# Mutating a nanobody against an anaerobic ribonucleoside-triphosphate reductase-activating protein

The target, anaerobic ribonucleoside-triphosphate reductase-activating protein from Clostridia: MEERVYVRLSGIAYESLVNGPGIRRVLFSQGCKHNCKGCFNPDTHCFDGGKEFAADDLVKDILQNPMLRGVTFSGGDPLEQADKFAYIASKLKSKGLNIWCYTGYTFEYIIENSHKHKGWKELLDNINVLVDGKFQIENKVEGLRFRGSSNQRIIDVKKSMVSGDVITLDY

The starting nanobody, numbered sequentially along the chain: QVQLVESGGGLVQAGDSLRLSCAASGRLFGIYLMGWFRQAPGKERERVASIRVFKGTTDYADSVKGRFTISRDNAKRTLYLQMNTLKPEDTAVYYCAARDITGETYWGQGTQVTVSS

This is the structural model for those sequences.
Amino acid sequence: MEERVYVRLSGIAYESLVNGPGIRRVLFSQGCKHNCKGCFNPDTHCFDGGKEFAADDLVKDILQNPMLRGVTFSGGDPLEQADKFAYIASKLKSKGLNIWCYTGYTFEYIIENSHKHKGWKELLDNINVLVDGKFQIENKVEGLRFRGSSNQRIIDVKKSMVSGDVITLDY
Amino acid sequence: QVQLVESGGGLVQAGDSLRLSCAASGRLFGIYLMGWFRQAPGKERERVASIRVFKGTTDYADSVKGRFTISRDNAKRTLYLQMNTLKPEDTAVYYCAARDITGETYWGQGTQVTVSS
Repeated sequence: MEERVYVRLSGIAYESLVNGPGIRRVLFSQGCKHNCKGCFNPDTHCFDGGKEFAADDLVKDILQNPMLRGVTFSGGDPLEQADKFAYIASKLKSKGLNIWCYTGYTFEYIIENSHKHKGWKELLDNINVLVDGKFQIENKVEGLRFRGSSNQRIIDVKKSMVSGDVITLDY
Repeated sequence: QVQLVESGGGLVQAGDSLRLSCAASGRLFGIYLMGWFRQAPGKERERVASIRVFKGTTDYADSVKGRFTISRDNAKRTLYLQMNTLKPEDTAVYYCAARDITGETYWGQGTQVTVSS
């Protein structure tokens, strides 16, 4: 008997234009260990908040909308539920959807500590783009696309993992 | 599978310099840490120097600080160890190592460095 995978979300944006390129479903993770001043999603920091969703139901609903270019993981920090988001990402990637993930961790930290954290490697294996770094109000820049402060990076995960350099994308 | 091949070892005199190279090939996916280790006969393998691939920061064993420099040429997929002011106690087989995102460590076959007094 297969045990169902559940993920805790603070919310869902069904069709967003501001969380990555094209029309995207956004899954807002509940739970965050970061305490960023001026954080866009402060209500997502409590690990007890939000609602549980069956991952397979989320995937099914996402795949029923042909207008979606991709899916974005955001909210608190998806890395706190990385195994759950990796599962979702793997199912969506196999259907050709583009996957973005926002995190307050840096790419370097995630890579170096993946062997210590359930699901981190699997999540990196199954997403296309990582937007890393904590939002920093002191580094806020108006007009940045898909990020709020200049310290954040939009990273091509596969190219970075292959090259040994952090490869960023422009928008 | 990651393949590491060391070169540049040899016999030198105390005070000389030597540069080791490590050519990396194969599936170079998620390598985040590279380094040089050495093993003298009858002794345990010890870390000499390491470099964090994405951060670029380096770390050295106390016995080689100031004398050895680790560096990486990403375009050539090559790791280097510049060894200056060599001493007889630096005599060992030197191994290149790489660690990937799963925590797996890959080793080269080693290159002999012998420092005569």

All structures and effects on binding described here were computed, not measured in experiments.

## Trial 1: K55R

K55R, in CDR2, was predicted to bind more tightly than the starting design. Like the lysine, the arginine lay against target residues E108 and E112 and formed a salt bridge with E112, although the binder's R52 stopped packing against E112. Arginine's broad guanidinium group may pair better with this acidic helix surface. The variant became the running best.

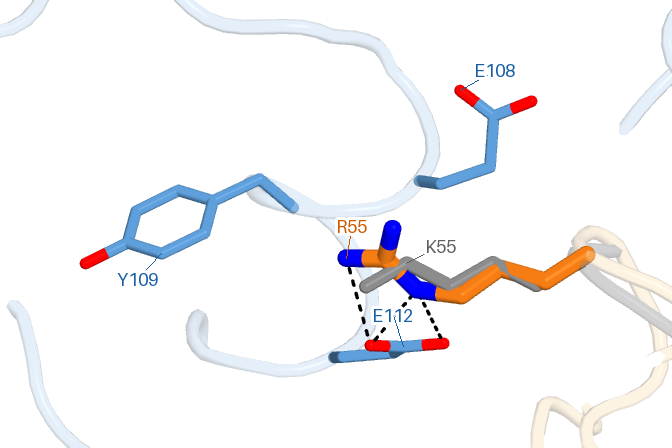
K55R near target E108, Y109 and E112, with the old side chain in gray, the new one in orange and target residues in blue. Only one of the repeated predictions is pictured each time, with dashes for its possible hydrogen bonds; the text goes by what most predictions agree on, which may be fewer bonds.

## Trial 2: G30S

The CDR1 mutation G30S ranked lower than the running best. Glycine had made a backbone-to-backbone hydrogen bond with target M161, whereas serine only grazed that residue. The binder's I101 gained a backbone hydrogen bond with target H115, but its N74 lost one to the backbone of target S163. Even a small side chain may hinder the close approach to M161, and G30 was kept.

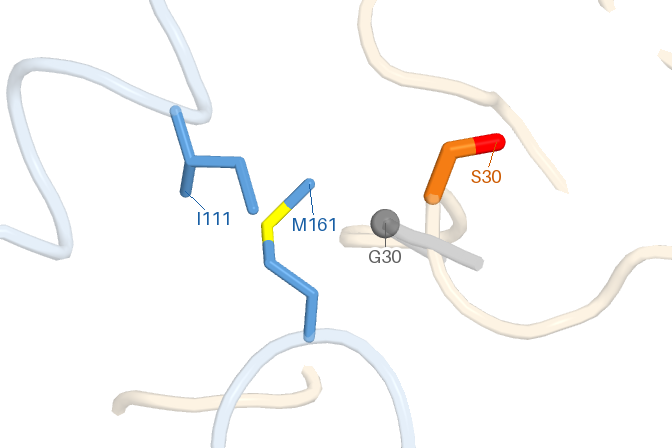
G30S beside target I111 and M161.

## Trial 3: R99K

R99K, in CDR3, was predicted to be harmless but brought no gain. Neither residue made a lasting contact with the target, and the charge was unchanged, so little effect would be expected. R99 stayed.

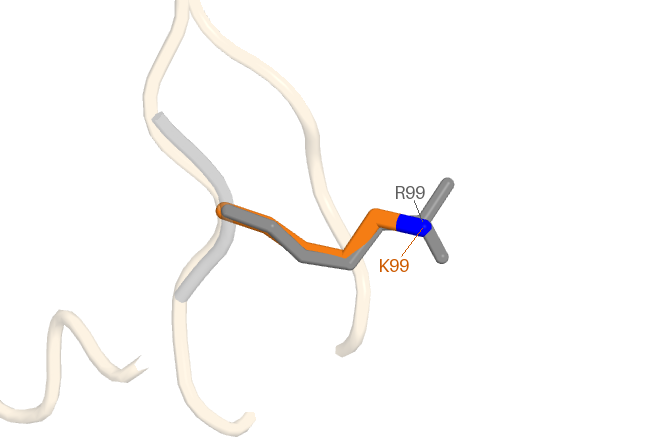
R99K, with no target residue near enough to draw.

## Trial 4: G30T + R52Y

G30T + R52Y was predicted to bind much more weakly. Threonine in CDR1 lost glycine's hydrogen bond with target M161, while tyrosine in CDR2 rested against target E112 without replacing arginine's salt bridge. Framework residues R72 and N74 also lost hydrogen bonds to the target backbone at G164 and S163. Either mutation could have been responsible, and both were discarded.

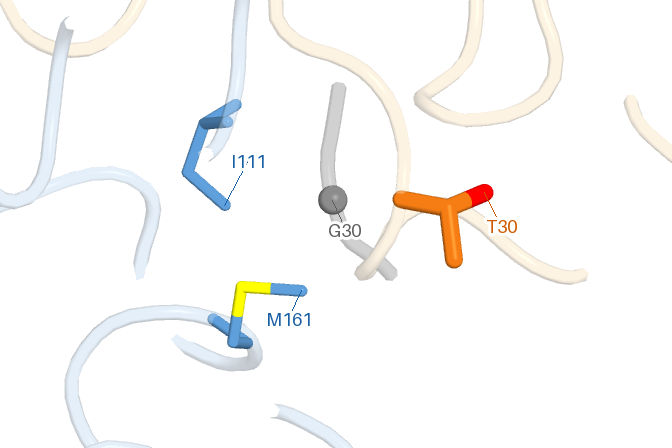
G30T beside target I111 and M161.

## Trial 5: F54N

F54N, in CDR2, ranked far lower. The phenylalanine had nestled among target F107, I111, S160, G164, D165 and V166, where two helices and a loop meet. With asparagine, no reliable binding pose was found. A short, polar side chain probably could not fill this partly hydrophobic pocket, and the mutation was dropped.

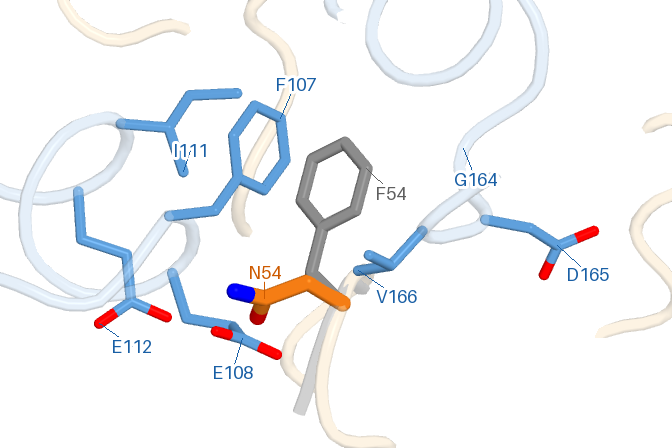
F54N, overlaid on the earlier design's pose, among target residues including F107, I111, G164 and V166.

## Trial 6: G103L

In CDR3, G103L was predicted to be very harmful. Glycine had only brushed target H115, and leucine packed against it, so the contacts alone do not explain the loss. The loop may need glycine's flexibility or small size here. G103 was retained.

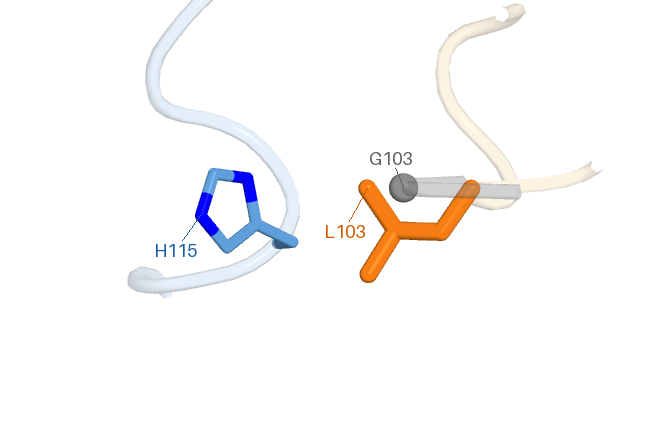
G103L next to target H115.

## Trial 7: F29K + F54Y

Together, F29K + F54Y ranked higher. In CDR1, phenylalanine had lain against target M161 and V162; lysine kept the M161 contact and reached target D125 to form a salt bridge. In CDR2, tyrosine preserved the ring's pocket contacts and added hydrogen bonds to the target backbone at S160 and M161.

Each mutation thus supplied a polar interaction while retaining nonpolar contact, but their contributions could not be separated. Both joined K55R in the running best.

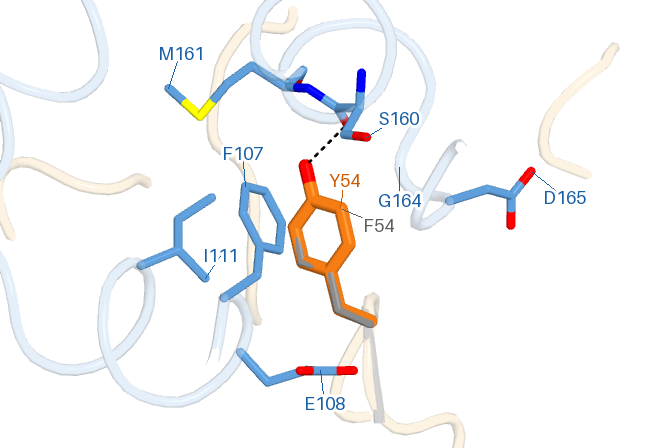
F54Y among target residues including F107, I111, S160 and M161.

## Trial 8: Y54N

Y54N was predicted to be strongly harmful. The tyrosine's packing and hydrogen bonds gave way to a complex that could not be modelled with confidence. Asparagine can also form hydrogen bonds, but it presumably lacked the bulk and reach that this pocket required. Y54 remained.

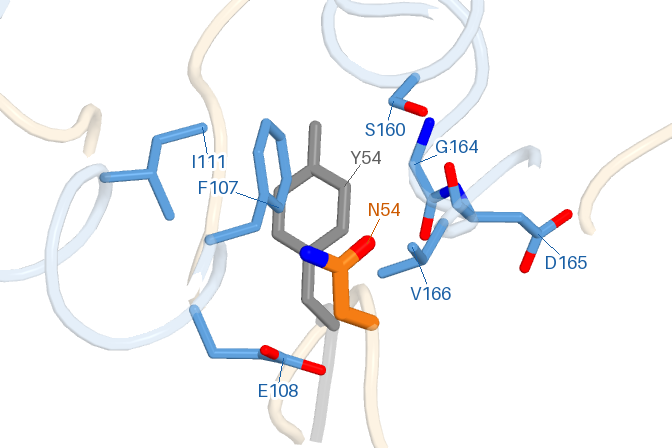
Y54N, overlaid on the earlier design's pose, among target residues including F107, I111, S160 and G164.

## Trial 9: R52P + R55H

The CDR2 pair R52P + R55H ranked far below the running best. Both arginines had formed salt bridges with target E112, and without them no dependable pose emerged. Histidine is shorter and mostly uncharged at neutral pH, while proline has no charge and restricts the backbone. Lost charge pairing, a distorted loop or both could explain the result. Neither mutation was kept.

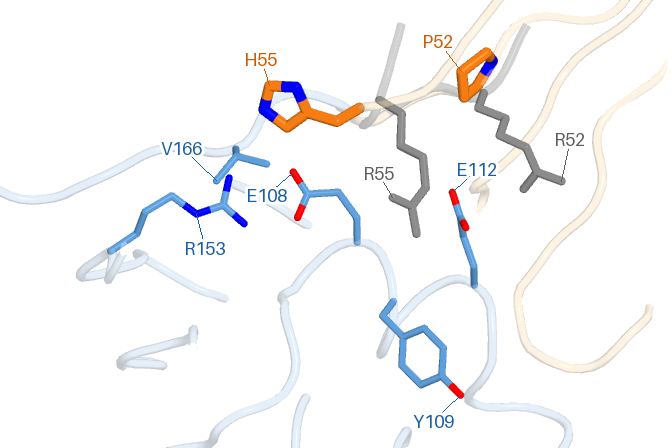
R52P + R55H, overlaid on the earlier design's pose, near target residues including E108, Y109 and E112.

## Trial 10: L28S + G103T

Weaker binding was predicted for L28S + G103T. In CDR1, serine skimmed target M161 and V162 just as leucine had. In CDR3, threonine pressed against target H115, which glycine had scarcely reached, and the binder's Y32 lost its contact with target I111. The result echoed G103L, although a cost from L28S could not be excluded. The pair was set aside.

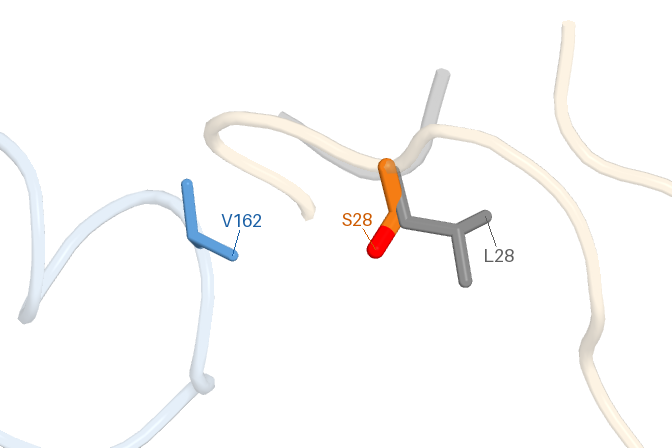
L28S near target V162.

## Trial 11: I101Y

I101Y, in CDR3, was predicted to be helpful. Isoleucine had packed against target I111, S114, K121 and M161. Tyrosine gave up the I111 contact but lay against K121, D125 and M161 and hydrogen-bonded to D125. Its backbone also made hydrogen bonds with target S114 and the backbone of H115.

A long ring with a hydroxyl tip seems suited to this mixture of nonpolar surface and charged groups. The mutation was carried into the running best.

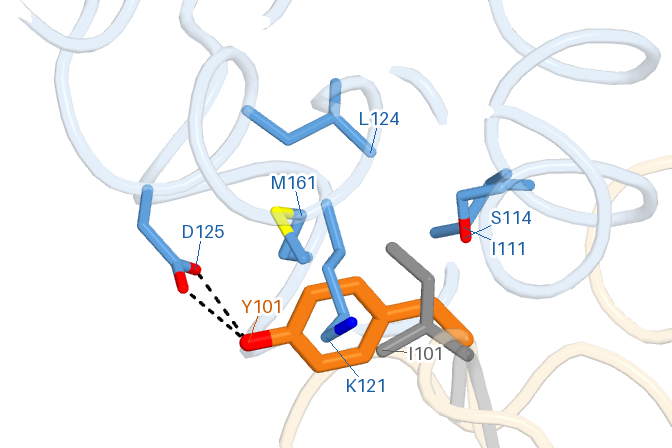
I101Y among target residues including S114, K121, D125 and M161.

## Trial 12: G30I

G30I was predicted to bind far more weakly. Isoleucine packed against target I111 and M161, but glycine's backbone hydrogen bond disappeared. The binder's K29 lost both its salt bridge with target D125 and its contact with M161, and Y101 no longer packed against D125. As with serine and threonine, a side chain here seemed to prevent CDR1 from seating closely. Glycine stayed.

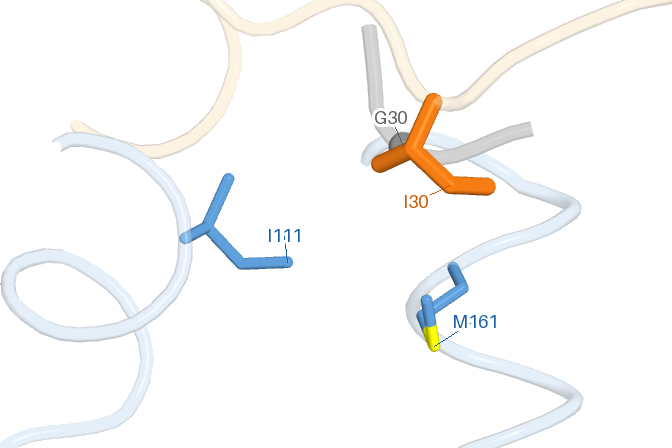
G30I beside target I111 and M161.

## Trial 13: Y32F

Y32F, in CDR1, ranked about level with the running best. Phenylalanine lay against target I111 and E112 as tyrosine had, suggesting that the hydroxyl contributed little. The mutation was not adopted.

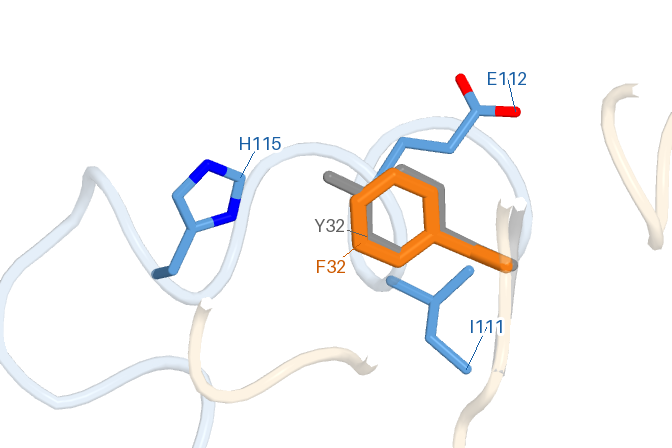
Y32F near target I111, E112 and H115.

## Trial 14: Y54R

A much lower rank followed Y54R. Tyrosine had filled the pocket by target F107 and I111 and hydrogen-bonded to the backbone at S160 and M161, but the arginine variant had no convincing pose. Length and hydrogen-bond donors were apparently no substitute for an uncharged aromatic ring. Y54 was kept.

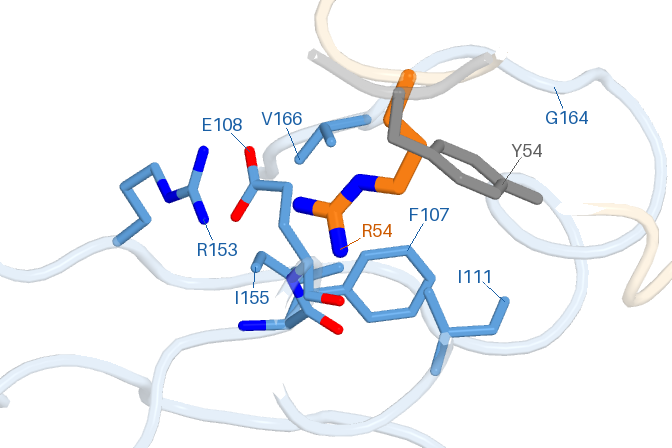
Y54R, overlaid on the earlier design's pose, among target residues including F107, I111, R153 and V166.

## Trial 15: L28P

L28P was predicted to be harmless, with no clear benefit. Leucine had made glancing contacts with target M161 and V162, and proline kept only the latter. This CDR1 position appeared peripheral to the interface, and the running best was unchanged.

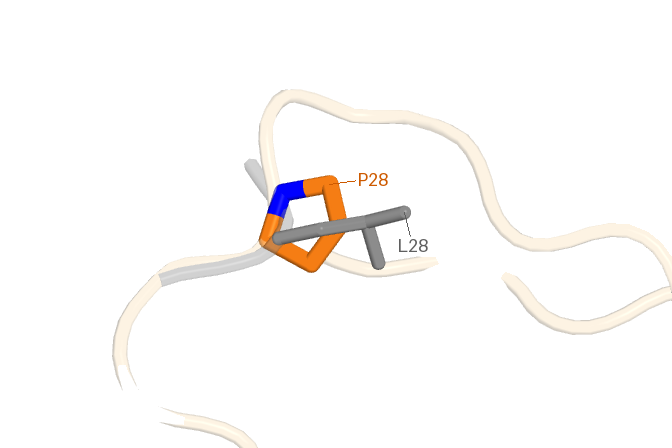
L28P, with no target residue near enough to draw.

## Trial 16: Y32D

Y32D was predicted to be harmful. Aspartate still contacted target I111 and E112, but the binder's R52 lost its salt bridge with E112, and Y54 lost its packing against target S160. A negative charge beside E112 may have been repelled or may have competed for R52, and the ring's bulk was also gone. Y32 was retained.

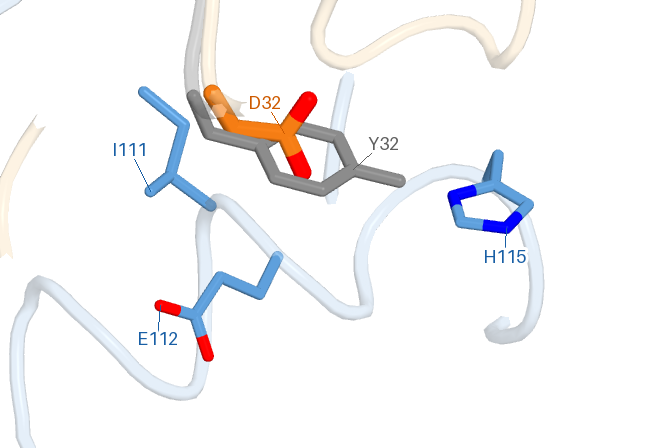
Y32D near target I111, E112 and H115.

## The final design

The best design overall carried F29K + F54Y + K55R + I101Y. It ranked far higher than the starting nanobody, and its interface was predicted with confidence.

Its sequence: QVQLVESGGGLVQAGDSLRLSCAASGRLKGIYLMGWFRQAPGKERERVASIRVYRGTTDYADSVKGRFTISRDNAKRTLYLQMNTLKPEDTAVYYCAARDYTGETYWGQGTQVTVSS

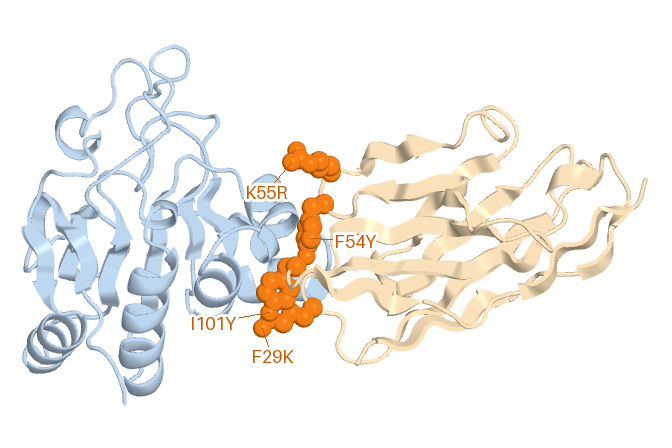
The final complex, with the target in pale blue, the binder in pale orange and the side chains that differ from the start as orange spheres.

## What this target wants from a binder

The predictions favored an aromatic ring at binder position 54, in the pocket by target F107, I111 and G164. Tyrosine there also hydrogen-bonded to the target backbone, though its advantage over phenylalanine was never tested alone. Arginines at binder positions 52 and 55 complemented target E112. Target D125 accepted a hydrogen bond from binder Y101 and a salt bridge from K29, the latter introduced only together with F54Y.

Glycine was preferred at binder position 30, against target M161, and at 103, beside target H115. Binder position 32 accepted tyrosine or phenylalanine, while 28 and 99 tolerated the single mutations tried.

The predictions argued against asparagine or arginine at 54, aspartate at 32, replacing both arginines that faced E112, and adding side chains at either glycine. More contact was not enough: leucine at 103 and isoleucine at 30 both added packing, yet were predicted to bind far more weakly.